# Mutating an antibody Fv against a DUF2116 zinc-ribbon protein

The target is a DUF2116 family Zn-ribbon domain-containing protein from Bacteroidota. Its site consists mainly of strands bearing aromatic and basic side chains, bordered by charged loops.

Target: MGDTRKCLECGSEIYGRVDKKFCSDQCRNTYNNRIHADSNAYIRKVNYLLRKNRRILEELLEHTEKDARRVHKSKLTDKGFSFDYYTNIYKTKSNKYYYFSYEYGFTKLDDDYFTVVKREDYLK

Starting Fv: VH: EVKLVESGGGLVQPGGSLKLSCATSGFNVNDALMYWVRQNSEKRLEWVAFIKPRSIETFYADIVKGRFTISRDNAKNTLYLQMSRLKSEDTAMYYCTRLVVDISNSDRAVDYDNDWGQGTLVTVSA VL: DIQMTQTTSSLSASLGDRVTISCRASQDIEINLNWYQQKPDGTVKLLIFYASNLQSGVPSRFSGSGSGTDYSLTISNLEQEDIATYFCQQDGIRPSTFGGGTKLEIL

Here is the predicted structure of the unmutated complex.
């Protein structure tokens, strides 16, 4: 165990300094590239979901004359809206919460309805 | 107190032009969704045009598109409707309306402030 | 365009009555429905927004209900000042559209 060390990428035995983790520069580079790609993929996934949510809310308001509209939950879920991610929260004076993807936000109402809004002062 | 006063209506021949004004006070015309809505002799209401708050975006009913232009003058706190190539079907009472949508103070998620003027009559008669 | 239908164009009732005015949309408008009162002198005010939310300053004897395509305005304990024409309007899908109105008369 402590006497037999294996490369973190290929599993070959490694010799030399006790802090050596790879059998070659090629294995070290391959391992590090894979780990960074995983982290970057997660960041890109979250960014994609935030932009998608913003676009969904924007499109719902493009159908109306004003910066607020009520929609049934299916208008969000059918387009793949993610309720897990938002950029910030706005708390009203009556302690209701709006969840924003940038300048577009939503809040849940009773009976599977949502209010969708736009707040441009969020960008300041 | 919010006040909207329309003017500029009158009798005009088909093909003529008129410019309606809506003088406003008690609020900033740039901060509200502003509409022109008309009511014909059969009492049917229809929206004609609107302009979004803090924006140059304007929208028109299909039946007036290309003939009517909504605008506002923020310095005079006044909304306008320029009407051209008028038809007998344009005969109506024209109302200026204000809508402000507020999410900051509402237990109901959204509150409305809505006000209508008293209207100005446009008659298009051959 | 979404057609808004108020099948009753005129309605007569007595003081103190409970009246209900109906409004039907040609498709689901998801409670994006307003009610307006137009007095005989032509003045218009908003009574109800989002189908059931009472506008500030409107007496509590007014109420709204409905969902989907079917909506109603109810006036309980009818008073003389309620003589007016009542219009529904959808504003969920552009262009916004109005019903034809229901004229309420007191016997």
């Amino acid at each position: 165990m402590g006497d037999t060390r294996k490369c973190l990428e290929c599993g070959s035995e490694i010799y030399g300094r006790v802090d050596k983790k790879f059998c070659s520069d090629q294995c070290r580079n391959t391992y590090n590239n894979r780990i960074h790609a995983d982290s970057n993929a997660y960041i890109r996934k979250v960014n994609y979901l935030l932009r998608k949510n913003r676009r969904i809310l924007e499109e719902l308001l493009e159908h109306t004359e004003k910066d607020a509209r009520r929609v049934h939950k299916s208008k969000l879920t059918d387009k793949g809206f993610s309720f897990d991610y938002y950029t910030n929260i706005y708390k009203t004076k009556s302690n209701k919460y709006y969840y924003f993807s940038y300048e577009y936000g939503f809040t849940k109402l009773d009976d599977d309805y949502f209010t969708v809004v736009k707040r441009e002062d969020y960008l300041k | 107190e919010v006040k909207l006063v329309e003017s500029g209506g009158g009798l005009v021949q088909p093909g003529g032009s008129l410019k309606l004004s809506c003088a406003t006070s008690g609020f900033n015309v740039n901060d509200a969704l502003m509409y022109w809505v008309r009511q014909n002799s059969e009492k049917r209401l229809e929206w004609v045009a609107f302009i979004k708050p803090r924006s140059i975006e304007t929208f028109y009913a299909d039946i007036v598109k290309g003939r009517f232009t909504i605008s506002r003058d923020n310095a005079k706190n006044t909304l306008y409707l320029q009407m051209s190539r008028l038809k007998s079907e344009d005969t109506a009472m024209y109302y200026c309306t204000r809508l402000v949508v507020d999410i900051s103070n509402s237990d109901r998620a959204v509150d409305y402030d809505n006000d209508w003027g008293q209207g100005t009559l446009v008659t298009v008669s051959a | 365009d979404i057609q808004m239908t108020q099948t009753t164009s005129s309605l007569s009732a007595s003081l103190g009555d409970r009246v209900t005015i109906s409004c039907r949309a040609s498709q689901d408008i998801e409670i994006n429905l307003n009610w307006y009162q137009q007095k005989p002198d032509g003045t218009v005010k908003l009574l109800i927004f989002y189908a059931s939310n009472l506008q500030s300053g409107v007496p509590s004897r007014f109420s709204g209900s409905g969902s989907g395509t079917d909506y109603s305005l109810t006036i309980s304990n009818l008073e003389q000042e309620d003589i007016a024409t009542y219009f529904c309007q959808q504003d969920g899908i552009r262009p916004s559209t109005f019903g034809g109105g229901t004229k309420l008369e007191i016997l």

Nothing here is measured: all structures and effects on binding are computed. Numbering is sequential along each chain, not by an antibody scheme, and residues without a heavy-chain or light-chain label belong to the target. Each mutant is compared with its parent, the best design so far.

1. Heavy-chain Phe50 rests against Glu65, heavy-chain Ser104 pairs backbones with Lys93, and light-chain Ile93 grazes His63 and Arg69. What follows from heavy-chain F50Y and S104D with light-chain I93L? Predicted binding is essentially unchanged, and the parent stays. These contacts persist and the aspartate adds a hydrogen bond to Tyr90, perhaps offset by the loss of heavy-chain Tyr112's bond to Lys66.

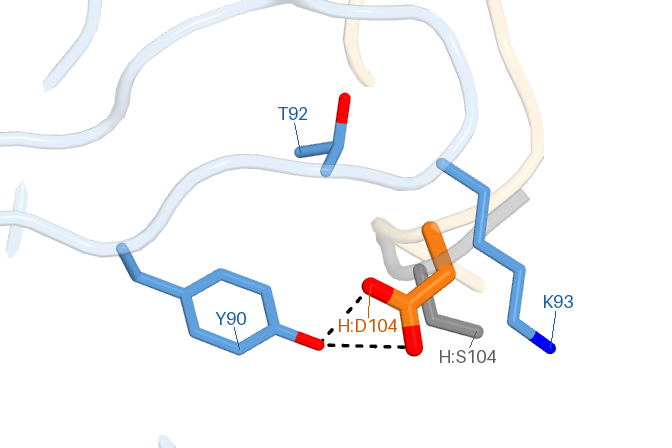
Heavy-chain S104D is shown near Tyr90, Thr92 and Lys93, with the old side chain gray, the new one orange and target residues blue. The close-ups each come from a single predicted structure, whose polar contacts are dashed; the text follows the consensus of the predictions, so the two can differ.

2. Heavy-chain Ala109 hydrogen-bonds to Tyr98 through its backbone. What does A109G do? It is predicted to be neutral and is not kept. Glycine makes the same bond, which suggests that the methyl group contributes little.

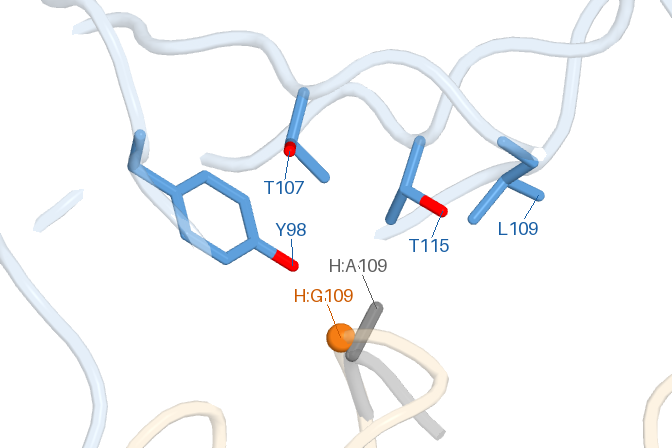
Heavy-chain A109G is shown with Tyr98, Thr107, Leu109 and Thr115.

3. Heavy-chain Asp107 hydrogen-bonds to Ser94 and heavy-chain Tyr112 to Lys66, while light-chain Pro95 brushes Glu65. How do heavy-chain D107P and Y112W fare with light-chain P95Y? The set is predicted to be harmless, and the parent remains. Both hydrogen bonds go, but tryptophan still lies against Lys66 and the new tyrosine meets His63 and Glu65, possibly compensating.

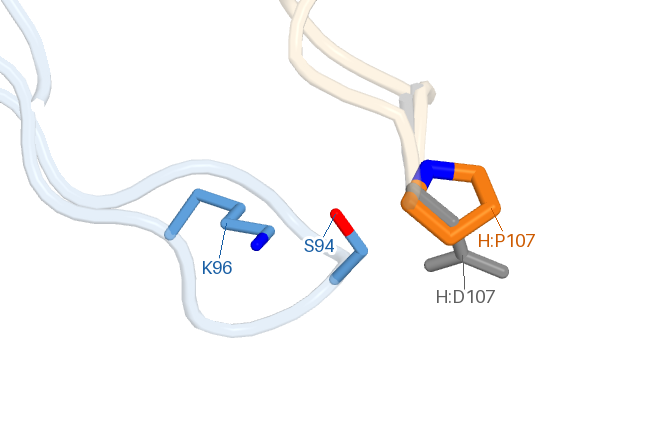
Heavy-chain D107P appears beside Ser94 and Lys96.

4. Heavy-chain Leu33 touches Lys66, heavy-chain Tyr35 hydrogen-bonds to Glu65, and heavy-chain Asp107 bonds to Ser94. What happens with L33K, Y35K and D107S? Predicted affinity decreases sharply, and the mutant is discarded. No reliable pose emerges, so contacts cannot explain the result. Placing lysines near Lys66 may cause repulsion and bury charge where uncharged side chains fit.

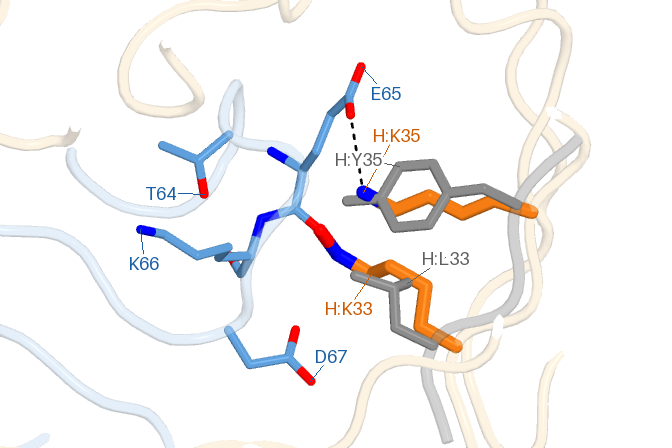
Heavy-chain L33K and Y35K are drawn with Thr64, Glu65, Lys66 and Asp67.

5. Light-chain Glu30 forms salt bridges with Arg69 and Lys75, light-chain Asp91 pairs with Lys66, and the backbone of heavy-chain Ser106 bonds to Ser94. What of light-chain E30Y and D91T with heavy-chain S106D? The mutant is strongly disfavored by the calculation and dropped. Its placement is too uncertain to read contacts from, but removing acids that face basic target residues is a plausible cause.

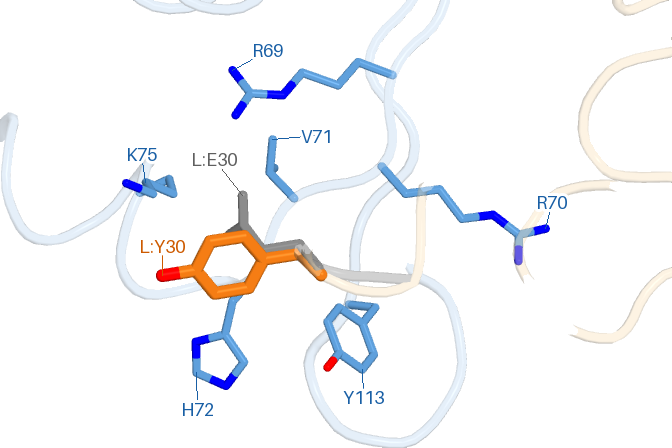
Light-chain E30Y is shown with target residues including Arg69, His72, Lys75 and Tyr113.

6. Heavy-chain Leu99 contacts Lys66, light-chain Tyr50 lies against Arg70, and light-chain Pro95 skims Glu65. Does heavy-chain L99V with light-chain Y50M and P95V make a difference? Predicted binding is about unchanged, so the parent stands. The valines keep their predecessors' contacts, and methionine spreads across Ala68, Arg69 and Arg70. Heavy-chain Asn105 lets go of Lys93, so gains and losses may cancel.

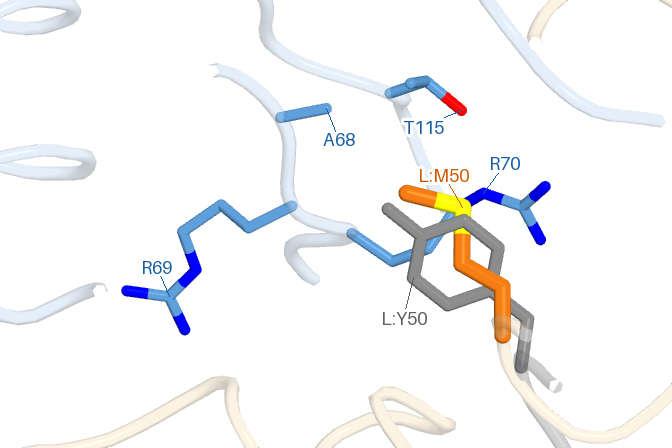
Light-chain Y50M appears with Ala68, Arg69, Arg70 and Thr115.

7. Heavy-chain Ile103 nestles among Tyr90, Tyr98, Val117 and Arg119, heavy-chain Asp107 bonds to Ser94, and light-chain Gly92 bonds through its backbone to Arg69. How do heavy-chain I103W and D107I fare with light-chain G92Y? They are predicted to be deleterious and are not kept. Tryptophan also reaches Phe100, the new isoleucine holds Ser94 by its backbone, and tyrosine hydrogen-bonds to Arg69 and Lys75. However, light-chain Glu30 loses its salt bridge to Arg69, so the added bulk may displace a more valuable interaction.

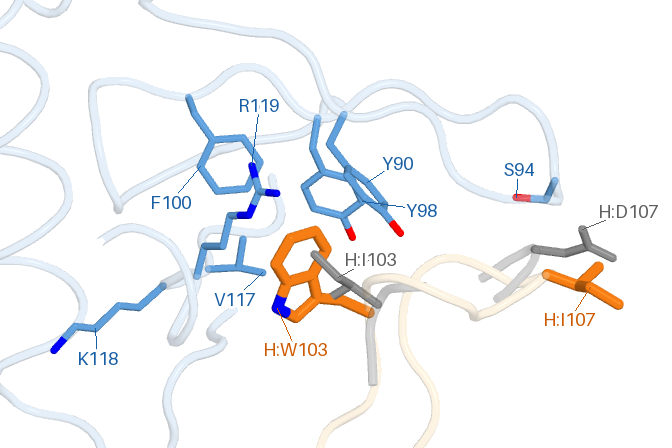
Heavy-chain I103W and D107I are shown with target residues including Tyr90, Ser94, Tyr98, Phe100 and Val117.

8. Heavy-chain Asp31 has no lasting contact with the target. What does D31E change? Predicted binding is effectively unchanged, and the parent is retained. Glutamate finds no partner either, probably because this position is too far from the target.

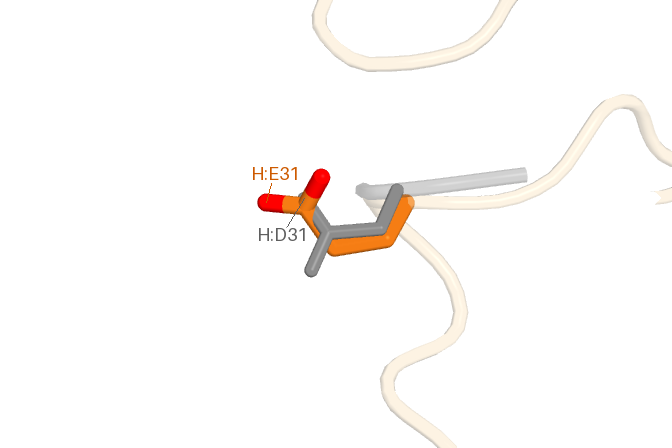
Heavy-chain D31E is shown with no target residue close enough to draw.

9. Heavy-chain Ser106 bonds to Ser94, light-chain Tyr50 touches Arg70, and light-chain Asp91 pairs with Lys66. What results from heavy-chain S106K with light-chain Y50W and D91L? Predicted binding is reduced, and the parent stays. Tryptophan covers Ala68, Arg70 and Thr115, but leucine offers Lys66 only a backbone hydrogen bond. The new lysine merely grazes Lys93, and its loop neighbors lose their bonds there. Either the missing salt bridge or the loosened loop could be responsible.

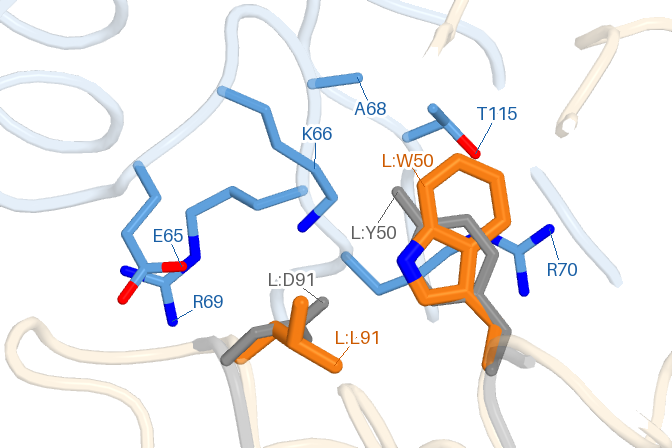
Light-chain Y50W and D91L are drawn with target residues including Lys66, Ala68, Arg70 and Thr115.

10. Heavy-chain Leu33 sits against Lys66. How does L33F fare? It is predicted to be neutral and is not carried forward. The ring spans Glu65, Lys66 and Asp67, while Lys66 loses its contact with heavy-chain Val101 and its hydrogen bond to heavy-chain Tyr112. A larger hydrophobic group seems to fit, but at its neighbors' expense.

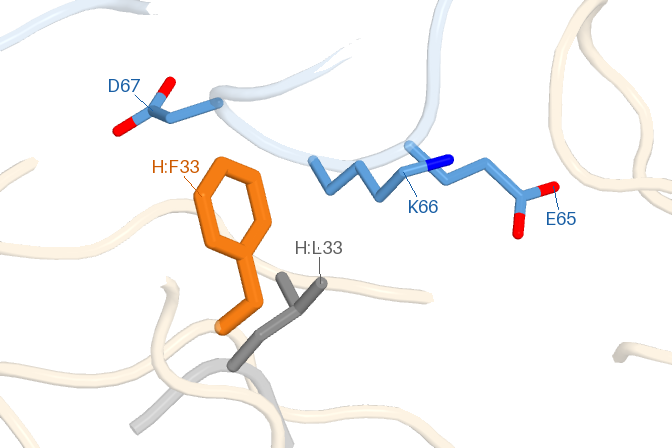
Heavy-chain L33F appears beside Glu65, Lys66 and Asp67.

11. Light-chain Arg94 hydrogen-bonds to the backbones of Glu62 and His63 and touches Glu65. What is the effect of R94K? It is predicted to be harmless, and the parent remains. Lysine preserves those bonds and lies along His63, Thr64 and Glu65, so either long basic side chain appears to serve.

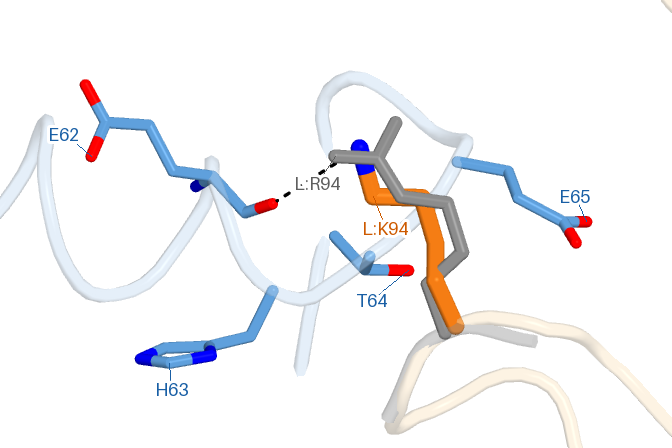
Light-chain R94K is shown with Glu62, His63, Thr64 and Glu65.

12. Heavy-chain Asp107 hydrogen-bonds to Ser94. What does reversing its charge with D107K do? Predicted binding is roughly unchanged, and the mutation is not kept. Lysine only brushes Ser94 and Lys96, suggesting that neither the original bond nor the negative charge matters much.

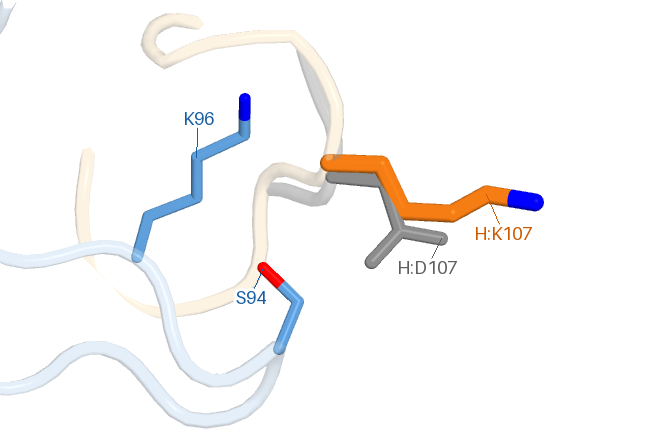
Heavy-chain D107K is drawn beside Ser94 and Lys96.

13. Heavy-chain Phe50 touches Glu65, heavy-chain Ser106 bonds to Ser94, and light-chain Asp91 pairs with Lys66. What follows from heavy-chain F50D and S106F with light-chain D91E? The set is predicted to be harmful and is dropped. The new phenylalanine meets Thr92 and Tyr98, and glutamate keeps the salt bridge. Yet both new acids sit close to Glu65, which loses contact with heavy-chain Tyr35, making charge repulsion a likely contributor.

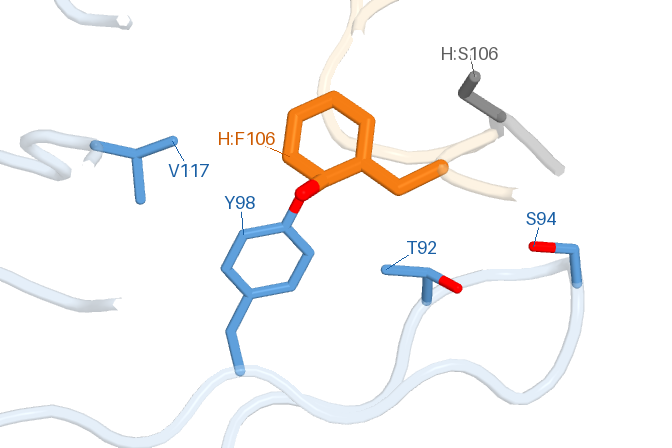
Heavy-chain S106F appears with Thr92, Ser94, Tyr98 and Val117.

14. Heavy-chain Tyr112 lies against Lys66 and hydrogen-bonds to it. What does Y112E do? Predicted affinity increases, and this mutant becomes the parent. Glutamate stays against Lys66 and forms a salt bridge, while heavy-chain Ala109 settles onto Tyr98. This lone mutation earns the credit, probably because a carboxylate complements lysine better than tyrosine or the tryptophan of mutant 3.

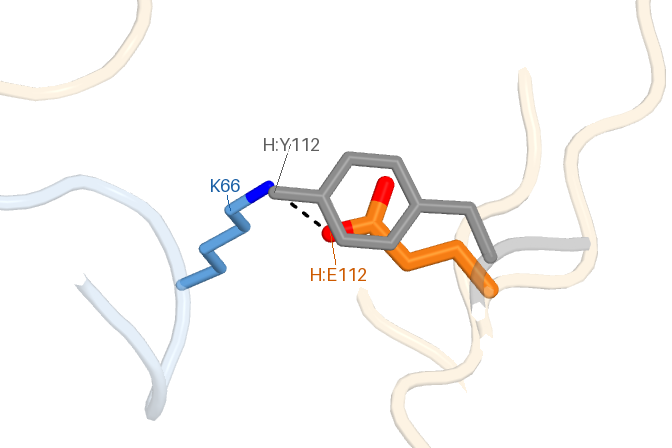
Heavy-chain Y112E is shown beside Lys66.

15. In this parent, heavy-chain Ile103 touches Tyr90, Tyr98 and Val117, heavy-chain Ser104 pairs backbones with Lys93, and light-chain Tyr50 contacts Lys66 and Arg70. What of heavy-chain I103R and S104R with light-chain Y50E? The mutant is favored by the calculation and becomes the parent. In a shifted pose, heavy-chain Arg103 bonds to the backbones of Asp67 and Lys118, and heavy-chain Arg104 meets Tyr90 and Leu123. Salt bridges join light-chain Glu50 to Arg70 and heavy-chain Lys52 to Asp67. Better charge pairing may outweigh lost backbone bonds to Ser94, Arg70 and Tyr98, though no single mutation can be credited.

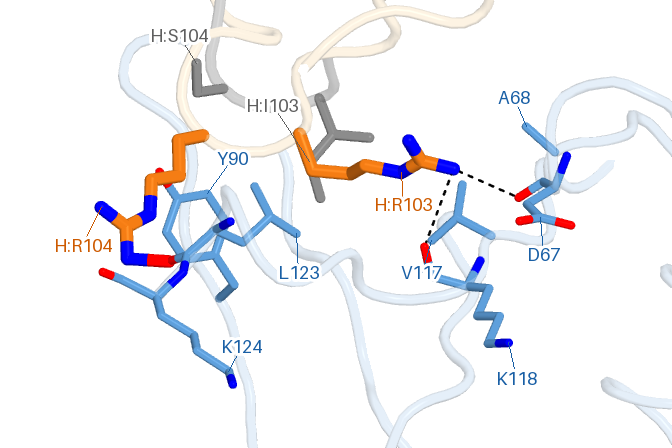
Heavy-chain I103R and S104R are drawn with target residues including Asp67, Tyr90, Val117, Lys118 and Leu123.

16. Heavy-chain Arg103 bonds to Asp67 and Lys118 and touches Val117, heavy-chain Ala109 now lacks a steady partner, and light-chain Ile31 contacts Arg70 and Tyr113. How do heavy-chain R103I and A109G fare with light-chain I31G? Predicted binding is improved, and all three are kept. The pose shifts again, seating the restored isoleucine among Tyr90, Tyr98, Phe100, Val117 and Arg119. Heavy-chain Gly109 bonds to Tyr98, and the backbone of heavy-chain residues 104 to 106 engages Thr92, Lys93 and Ser94. Light-chain Gly31 hardly reaches Arg70, which loses its salt bridge to light-chain Glu50. Renewed hydrophobic packing and backbone bonding may explain the gain, but the mutations' shares cannot be separated.

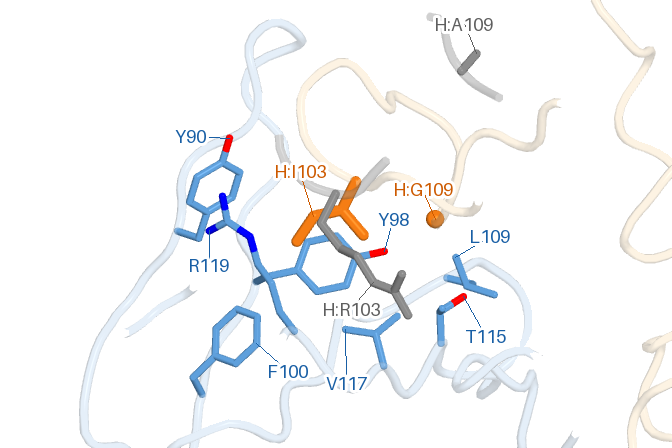
Heavy-chain R103I and A109G are shown with target residues including Tyr90, Tyr98, Phe100, Val117 and Arg119.

Mutant 16 is the best design overall, with predicted binding greatly improved over the start. It carries heavy-chain S104R, A109G and Y112E, and light-chain I31G and Y50E.

Final Fv: VH: EVKLVESGGGLVQPGGSLKLSCATSGFNVNDALMYWVRQNSEKRLEWVAFIKPRSIETFYADIVKGRFTISRDNAKNTLYLQMSRLKSEDTAMYYCTRLVVDIRNSDRGVDEDNDWGQGTLVTVSA VL: DIQMTQTTSSLSASLGDRVTISCRASQDIEGNLNWYQQKPDGTVKLLIFEASNLQSGVPSRFSGSGSGTDYSLTISNLEQEDIATYFCQQDGIRPSTFGGGTKLEIL

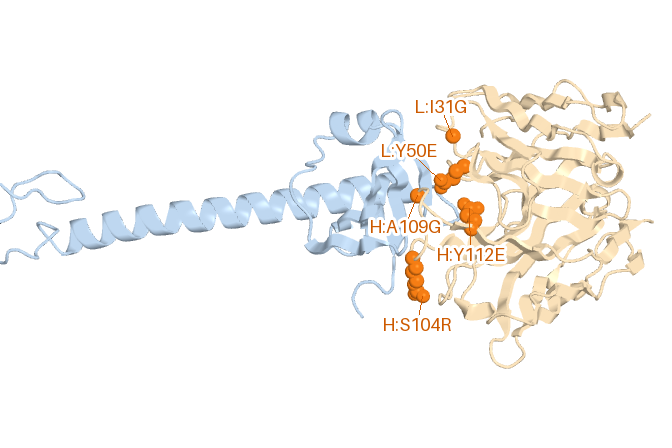
The final complex is shown with the target pale blue, the binder pale orange, and side chains that differ from the start as orange spheres.

The predictions favor acids aimed at the target's basic residues: heavy-chain Glu112 and light-chain Asp91 at Lys66, and light-chain Glu30 at Arg69 and Lys75. Only the first is tested alone. Every mutant replacing light-chain Asp91 is disfavored, but each also replaces heavy-chain Ser106. In the final model, heavy-chain Lys52 and Arg54 supply the opposite pairing, with Asp67 and Glu120.

They also favor a hydrophobic isoleucine at heavy-chain position 103 against the Tyr90, Tyr98 and Val117 patch, although arginine is accommodated in another pose. The loop that follows works largely through its backbone, and heavy-chain position 107 tolerates varied side chains. Uncharged heavy-chain Tyr35 and Phe50 and light-chain Ser96 suit Glu65, while hydrophobic residues at heavy-chain positions 33, 99 and 101 flank Lys66. Judging from the combined mutations, the predictions argue against crowding Glu65 with acids, putting lysines at heavy-chain positions 33 and 35, stripping away the light-chain acids at positions 30 and 91, or adding bulk that displaces their salt bridges.